Nanobody swaps against a Flavobacteriales DUF5689 protein

The nanobody covers a patch of strands and adjoining loops on its target, a DUF5689 domain-containing protein from Flavobacteriales. This surface is rich in acidic side chains, with threonines and phenylalanines among them.

Target sequence: MKKIVSLLALVVAFSSCQEDLQTNNPAFQAKQNDVYWRANDARVSVDEDGRMIITAFNQFETVTLETASTDPGIYVLGTTNQENFATYSNDVDGFSDYYDTGLYSGPAFKVSAMINRGTAYQANSTGAQTTGGSGSGLRVATQTTNGTVTAITVVARGVGYRPGDIITIVGGNNNATFRVINIQQSNGEIEIEEVENGLFTGTYKFNAVNEEGQVITFSEGVFYKIPLSTF

Starting nanobody: QVQLQESGGGLVQAGGSLRLSCAASGSTFIFALMGWYRQAPGKQREFVAISIFGNTRYAGSVKGRFTISRDNAKNTVYLQMNSLEPEDTAVYYCNVEHKRSRYWGQGTQVTVSA

All structures and binding effects here are computed rather than measured. Numbering is sequential along each chain, not by an antibody scheme. Every swap is in the binder, and each mutant is compared with the working design, the best so far.

1. Binder I52 rests on target F57, and binder F53 on target R43, T55, F57 and F231. After I52->P and F53->L in CDR2, does predicted binding go down? Yes, it does. Both positions keep their partners, and CDR1 even adds contacts, so contacts alone don't explain the drop. Proline may strain the loop, or leucine may fill less space.

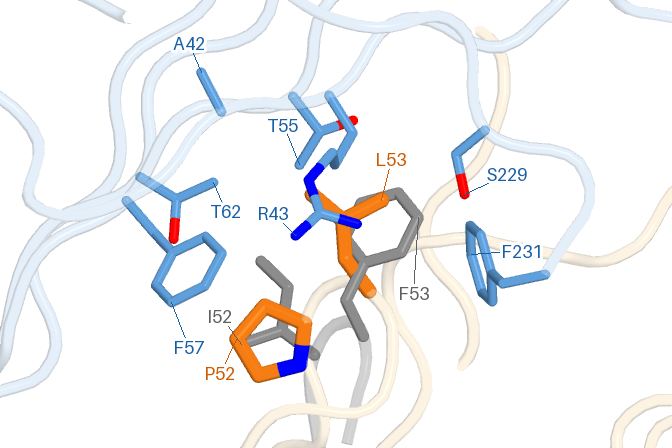
I52->P and F53->L near target R43, T55, F57 and F231, with old side chains gray, new ones orange and target residues blue. Only one of the repeated predictions is pictured each time, with dashes for its possible hydrogen bonds; the text counts only contacts that most of the models share.

2. Binder I52 touches target F57, while R100 in CDR3 lies against target F85 and T87 and salt-bridges target D100. What do I52->L and R100->N do to the interaction? They loosen it greatly in the prediction, leaving no reliable pose. Losing the charge pair may contribute, though neither swap is isolated.

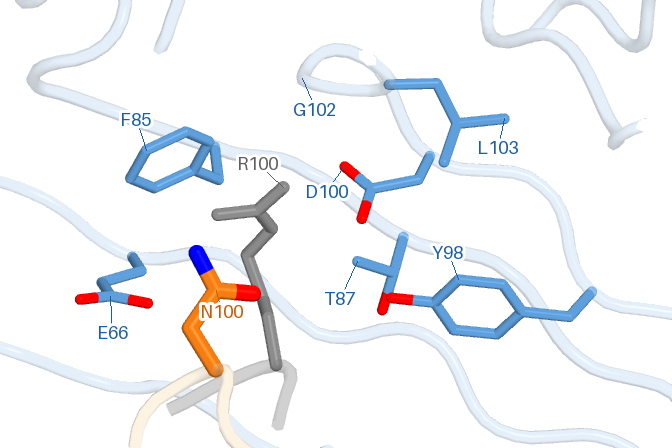
R100->N, overlaid on the earlier pose, near target F85, T87 and D100.

3. Binder R57 hydrogen-bonds to target T62 and the backbone of target N58, Q59 and E61, leans on target Q59 and F60, and salt-bridges target D91. Binder R100 pairs with target D100. What's the verdict on R57->W with R100->Y? Unfavorable, with far weaker predicted binding. No dependable placement emerges, probably because aromatic rings cannot reproduce the arginines' polar contacts.

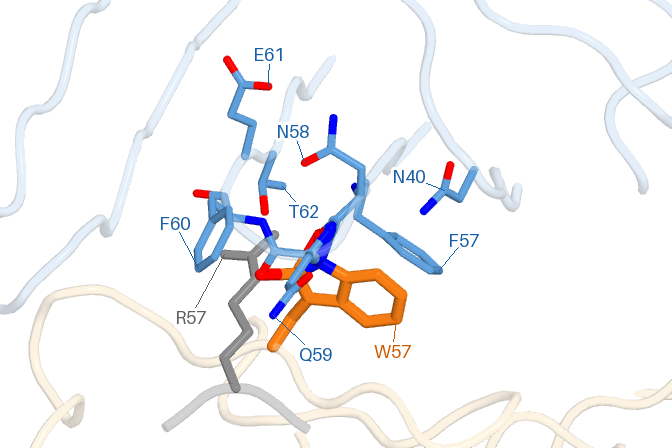
R57->W beside target N58, Q59, F60, E61 and T62.

4. In CDR2, N55 sits against target F57. Is predicted binding preserved, improved or reduced following N55->G? Reduced. Glycine makes no lasting contact, and binder F47 loses touch with target D91. A side chain here probably helps cover the target's ring or steady the loop.

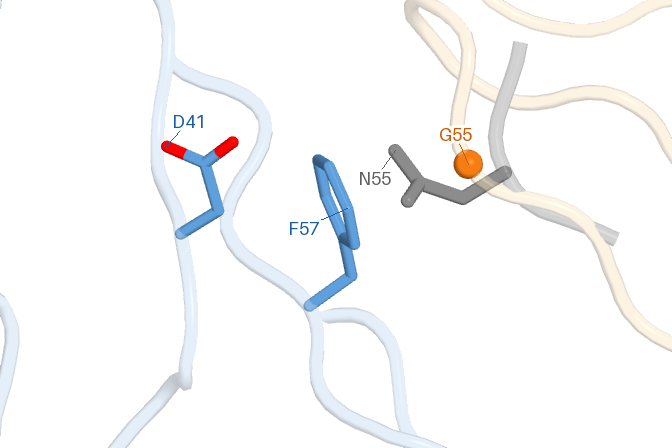
N55->G near target D41 and F57.

5. Binder I30 touches target F231, which binder G54 only grazes; binder I52 meets target F57, and binder R100 pairs with target D100. Do I30->F, I52->Q, G54->I and R100->S give the target a stronger partner? No, a far weaker one is predicted. The pose is uncertain, and added bulk or the lost salt bridge could be responsible.

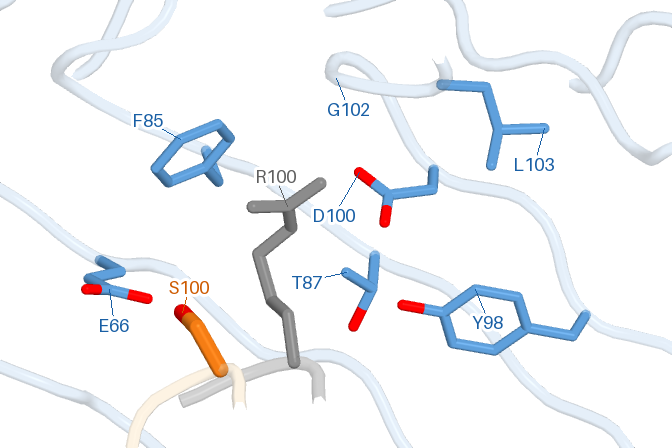
R100->S, overlaid on the earlier pose, near target F85, T87 and D100.

6. Binder I30 and I50 touch target F231 and D91 respectively, binder R57 holds the target's N58 to T62 stretch, and binder H98 hydrogen-bonds to target E48. After I30->W, I50->Y, R57->N and H98->S, does modelled binding fall? Yes, steeply. This mutant finds no convincing pose. Losing the arginine is a plausible cause, but the four swaps share the result.

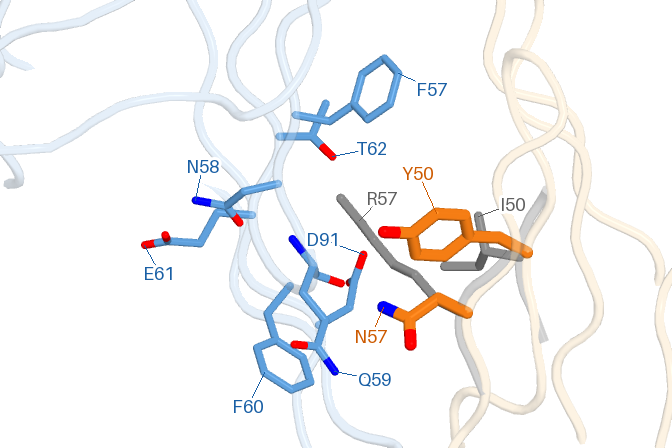
R57->N and I50->Y, overlaid on the earlier pose, near target N58 to T62 and D91.

7. Binder R57 reaches both that stretch and target D91. What does R57->N alone do to the interaction? It loosens the predicted interaction drastically, and no trustworthy pose remains. Asparagine can donate hydrogen bonds, but it is neutral and probably too short to span arginine's partners.

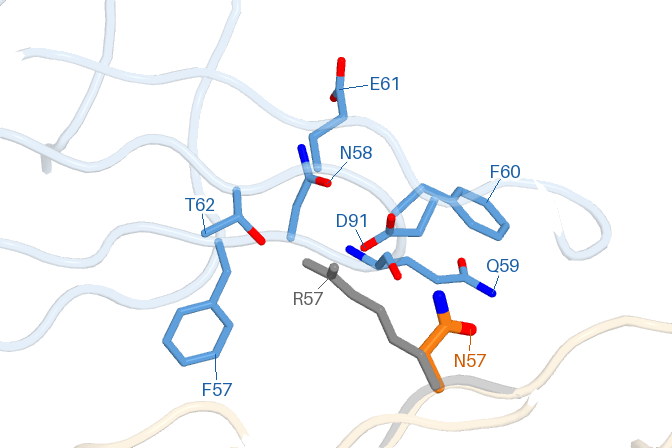
R57->N, overlaid on the earlier pose, near target N58 to T62 and D91.

8. At the start of CDR2, I50 rests against target D91. What's the verdict on I50->P? Strongly unfavorable for computed binding, with no settled pose. Proline removes a backbone hydrogen-bond donor and may distort the strand supporting CDR2.

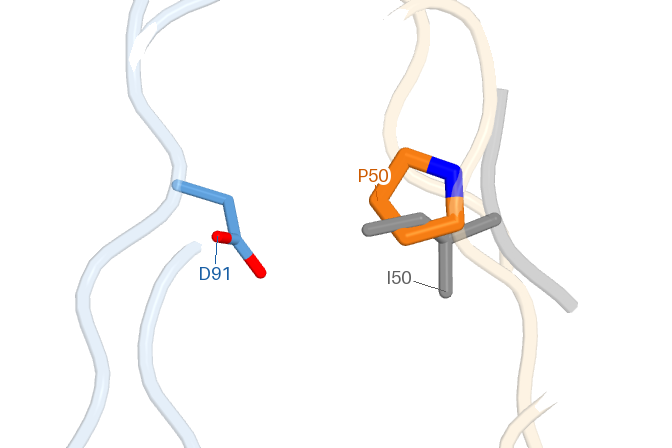
I50->P, overlaid on the earlier pose, near target D91.

9. Binder R57 bonds to the target backbone around Q59, and binder R100 pairs with target D100. Is predicted binding preserved, improved or reduced following R57->Y and R100->H? Greatly reduced. The binder cannot be placed reliably, probably because neither replacement offers arginine's steady charge and multiple donors.

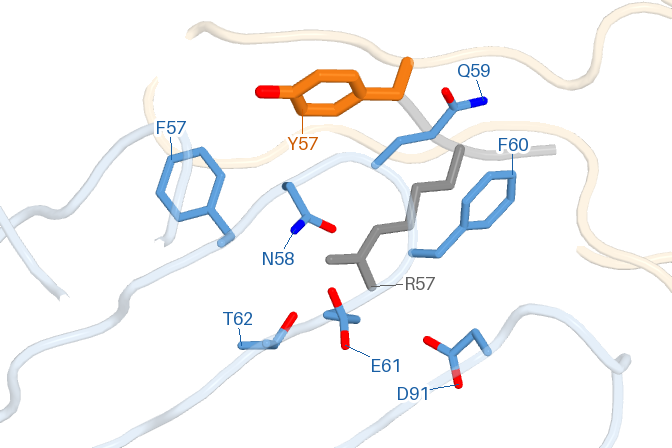
R57->Y near target N58 to T62 and D91.

10. Binder I30, I52 and F53 together cover target F231, F57, T55 and R43, while binder R57 holds the target loop around Q59. Do I30->V, I52->L, F53->Q and R57->Q make a stronger partner? No, a much weaker one is expected. No clear pose forms. Losing R57 may suffice, so this says little about the other swaps.

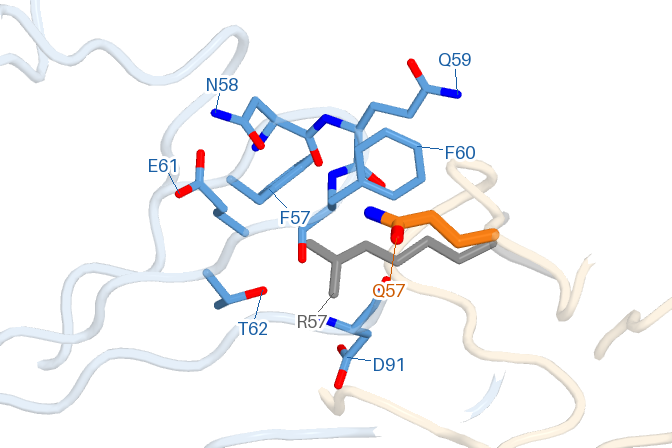
R57->Q, overlaid on the earlier pose, near target N58 to T62 and D91.

11. Binder F31 and G54 graze target F231, binder N55 touches target F57, and binder K99 salt-bridges target D47, E48 and D49. After F31->D, G54->D, N55->H and K99->R, does predicted binding go down? No, it goes up, and this becomes the working design. In a shifted pose, D31 hydrogen-bonds to target S45, D54 salt-bridges target R43, and H55 bonds to target D41 while covering target F57. Binder R99 pairs with target D47 and E66 and lies on target I53. Together these gains may outweigh a few lost contacts and two like-charge encounters: D54 with target D41, and R99 with target R51.

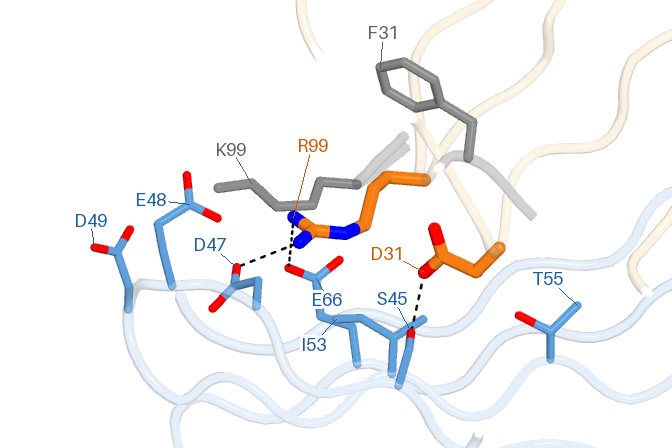
K99->R and F31->D near target S45, D47, I53 and E66.

12. Binder L33 brushes target T62, and binder R99 pairs with target D47 and E66. What do L33->A and R99->I do to the interaction? They are predicted to loosen it. Alanine makes no stable contact, and isoleucine only skims target I53 and E66. The lost salt bridges are a likely cause, though the alanine may contribute.

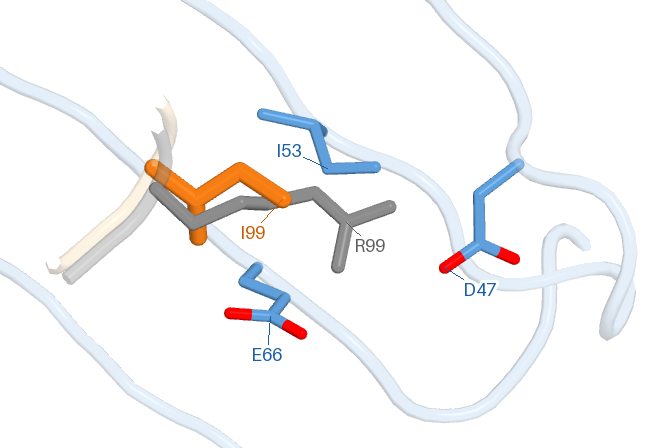
R99->I near target D47, I53 and E66.

13. In CDR1, T28 has no consistent target contact. What's the verdict on T28->N? Favorable: predicted binding improves, and the swap is kept. Asparagine also stays clear of the target. Binder I52 gains target T55, while binder R99 loses both its bridge to target E66 and its closeness to target R51. These mixed changes don't clearly explain the gain.

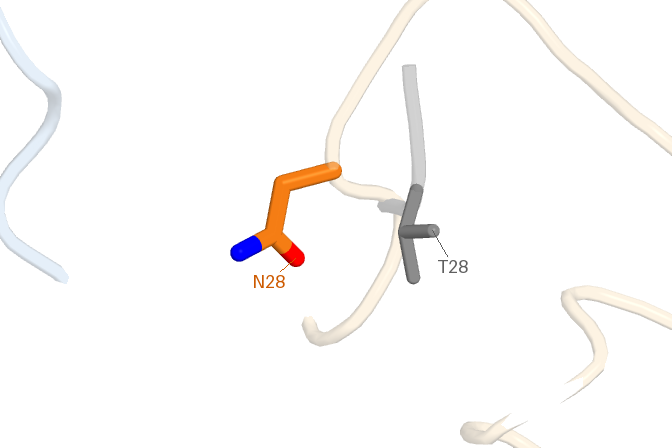
T28->N, with no target residue close enough to draw.

14. Binder L33 brushes target T62 and D91, while binder D54, R57 and R99 hold target R43, the Q59 loop and D47 respectively. Is computed binding preserved, improved or reduced following L33->F, D54->S, R57->L and R99->G? Sharply reduced. The pose shifts and F33 settles on target F57 and T62, but the other three replacements make little or no contact. The new packing apparently cannot repay the lost salt bridges and hydrogen bonds.

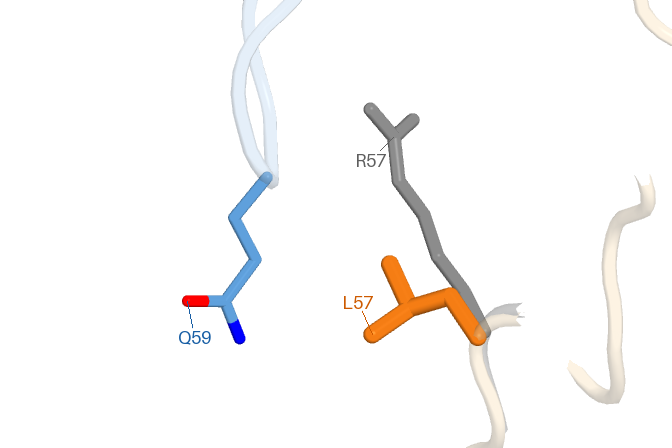
R57->L near target Q59, with the old binder overlaid on the new pose.

15. Binder I50 now only grazes target D91, and S101 in CDR3 has no lasting contact. Do I50->Q and S101->R give the target a stronger partner? Yes, a stronger one is predicted, and both swaps are kept. Neither gains a contact, and binder R57 loses its bridge to target D91, so the contacts leave this unexplained. Extra positive charge may suit the acidic surface.

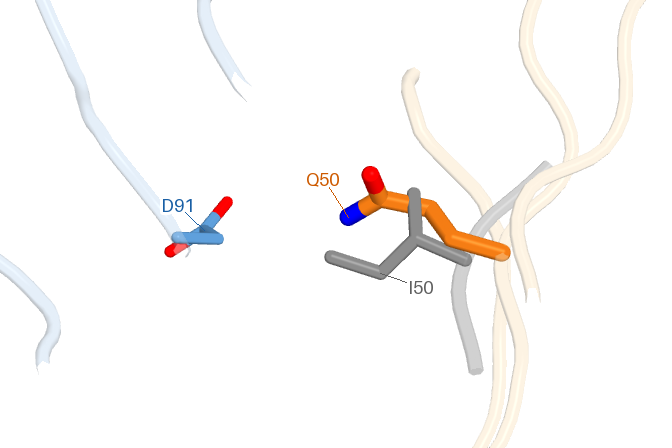
I50->Q near target D91.

The best design overall carries T28->N, F31->D, I50->Q, G54->D, N55->H, K99->R and S101->R. It is predicted to bind far better than the start, with a confidently modelled interface.

Final nanobody: QVQLQESGGGLVQAGGSLRLSCAASGSNFIDALMGWYRQAPGKQREFVAQSIFDHTRYAGSVKGRFTISRDNAKNTVYLQMNSLEPEDTAVYYCNVEHRRRRYWGQGTQVTVSA

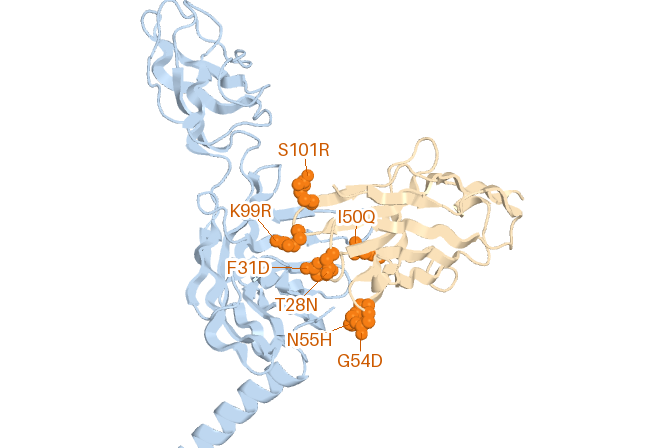
The whole final complex, with the target pale blue, the binder pale orange and side chains changed from the start as orange spheres.

The predictions favor arginine at binder position 57, donating hydrogen bonds to the backbone of target N58, Q59 and E61; its bridge to target D91 appears dispensable. They also favor long, positive side chains at 99, facing target D47 and E66, and at 100, facing target D100, although neither position is tested alone.

Around target T55 and F57, they favor nonpolar packing from binder I52 and F53, with a side chain such as histidine at 55. Aspartates at binder 31 and 54 meet target S45 and R43, but their benefit is seen only within a group of swaps. Binder N28 and the Q50 and R101 pair help for unclear reasons. The predictions argue against proline at 50, glycine at 55, and trading the contacting arginines for neutral side chains, whether small or aromatic.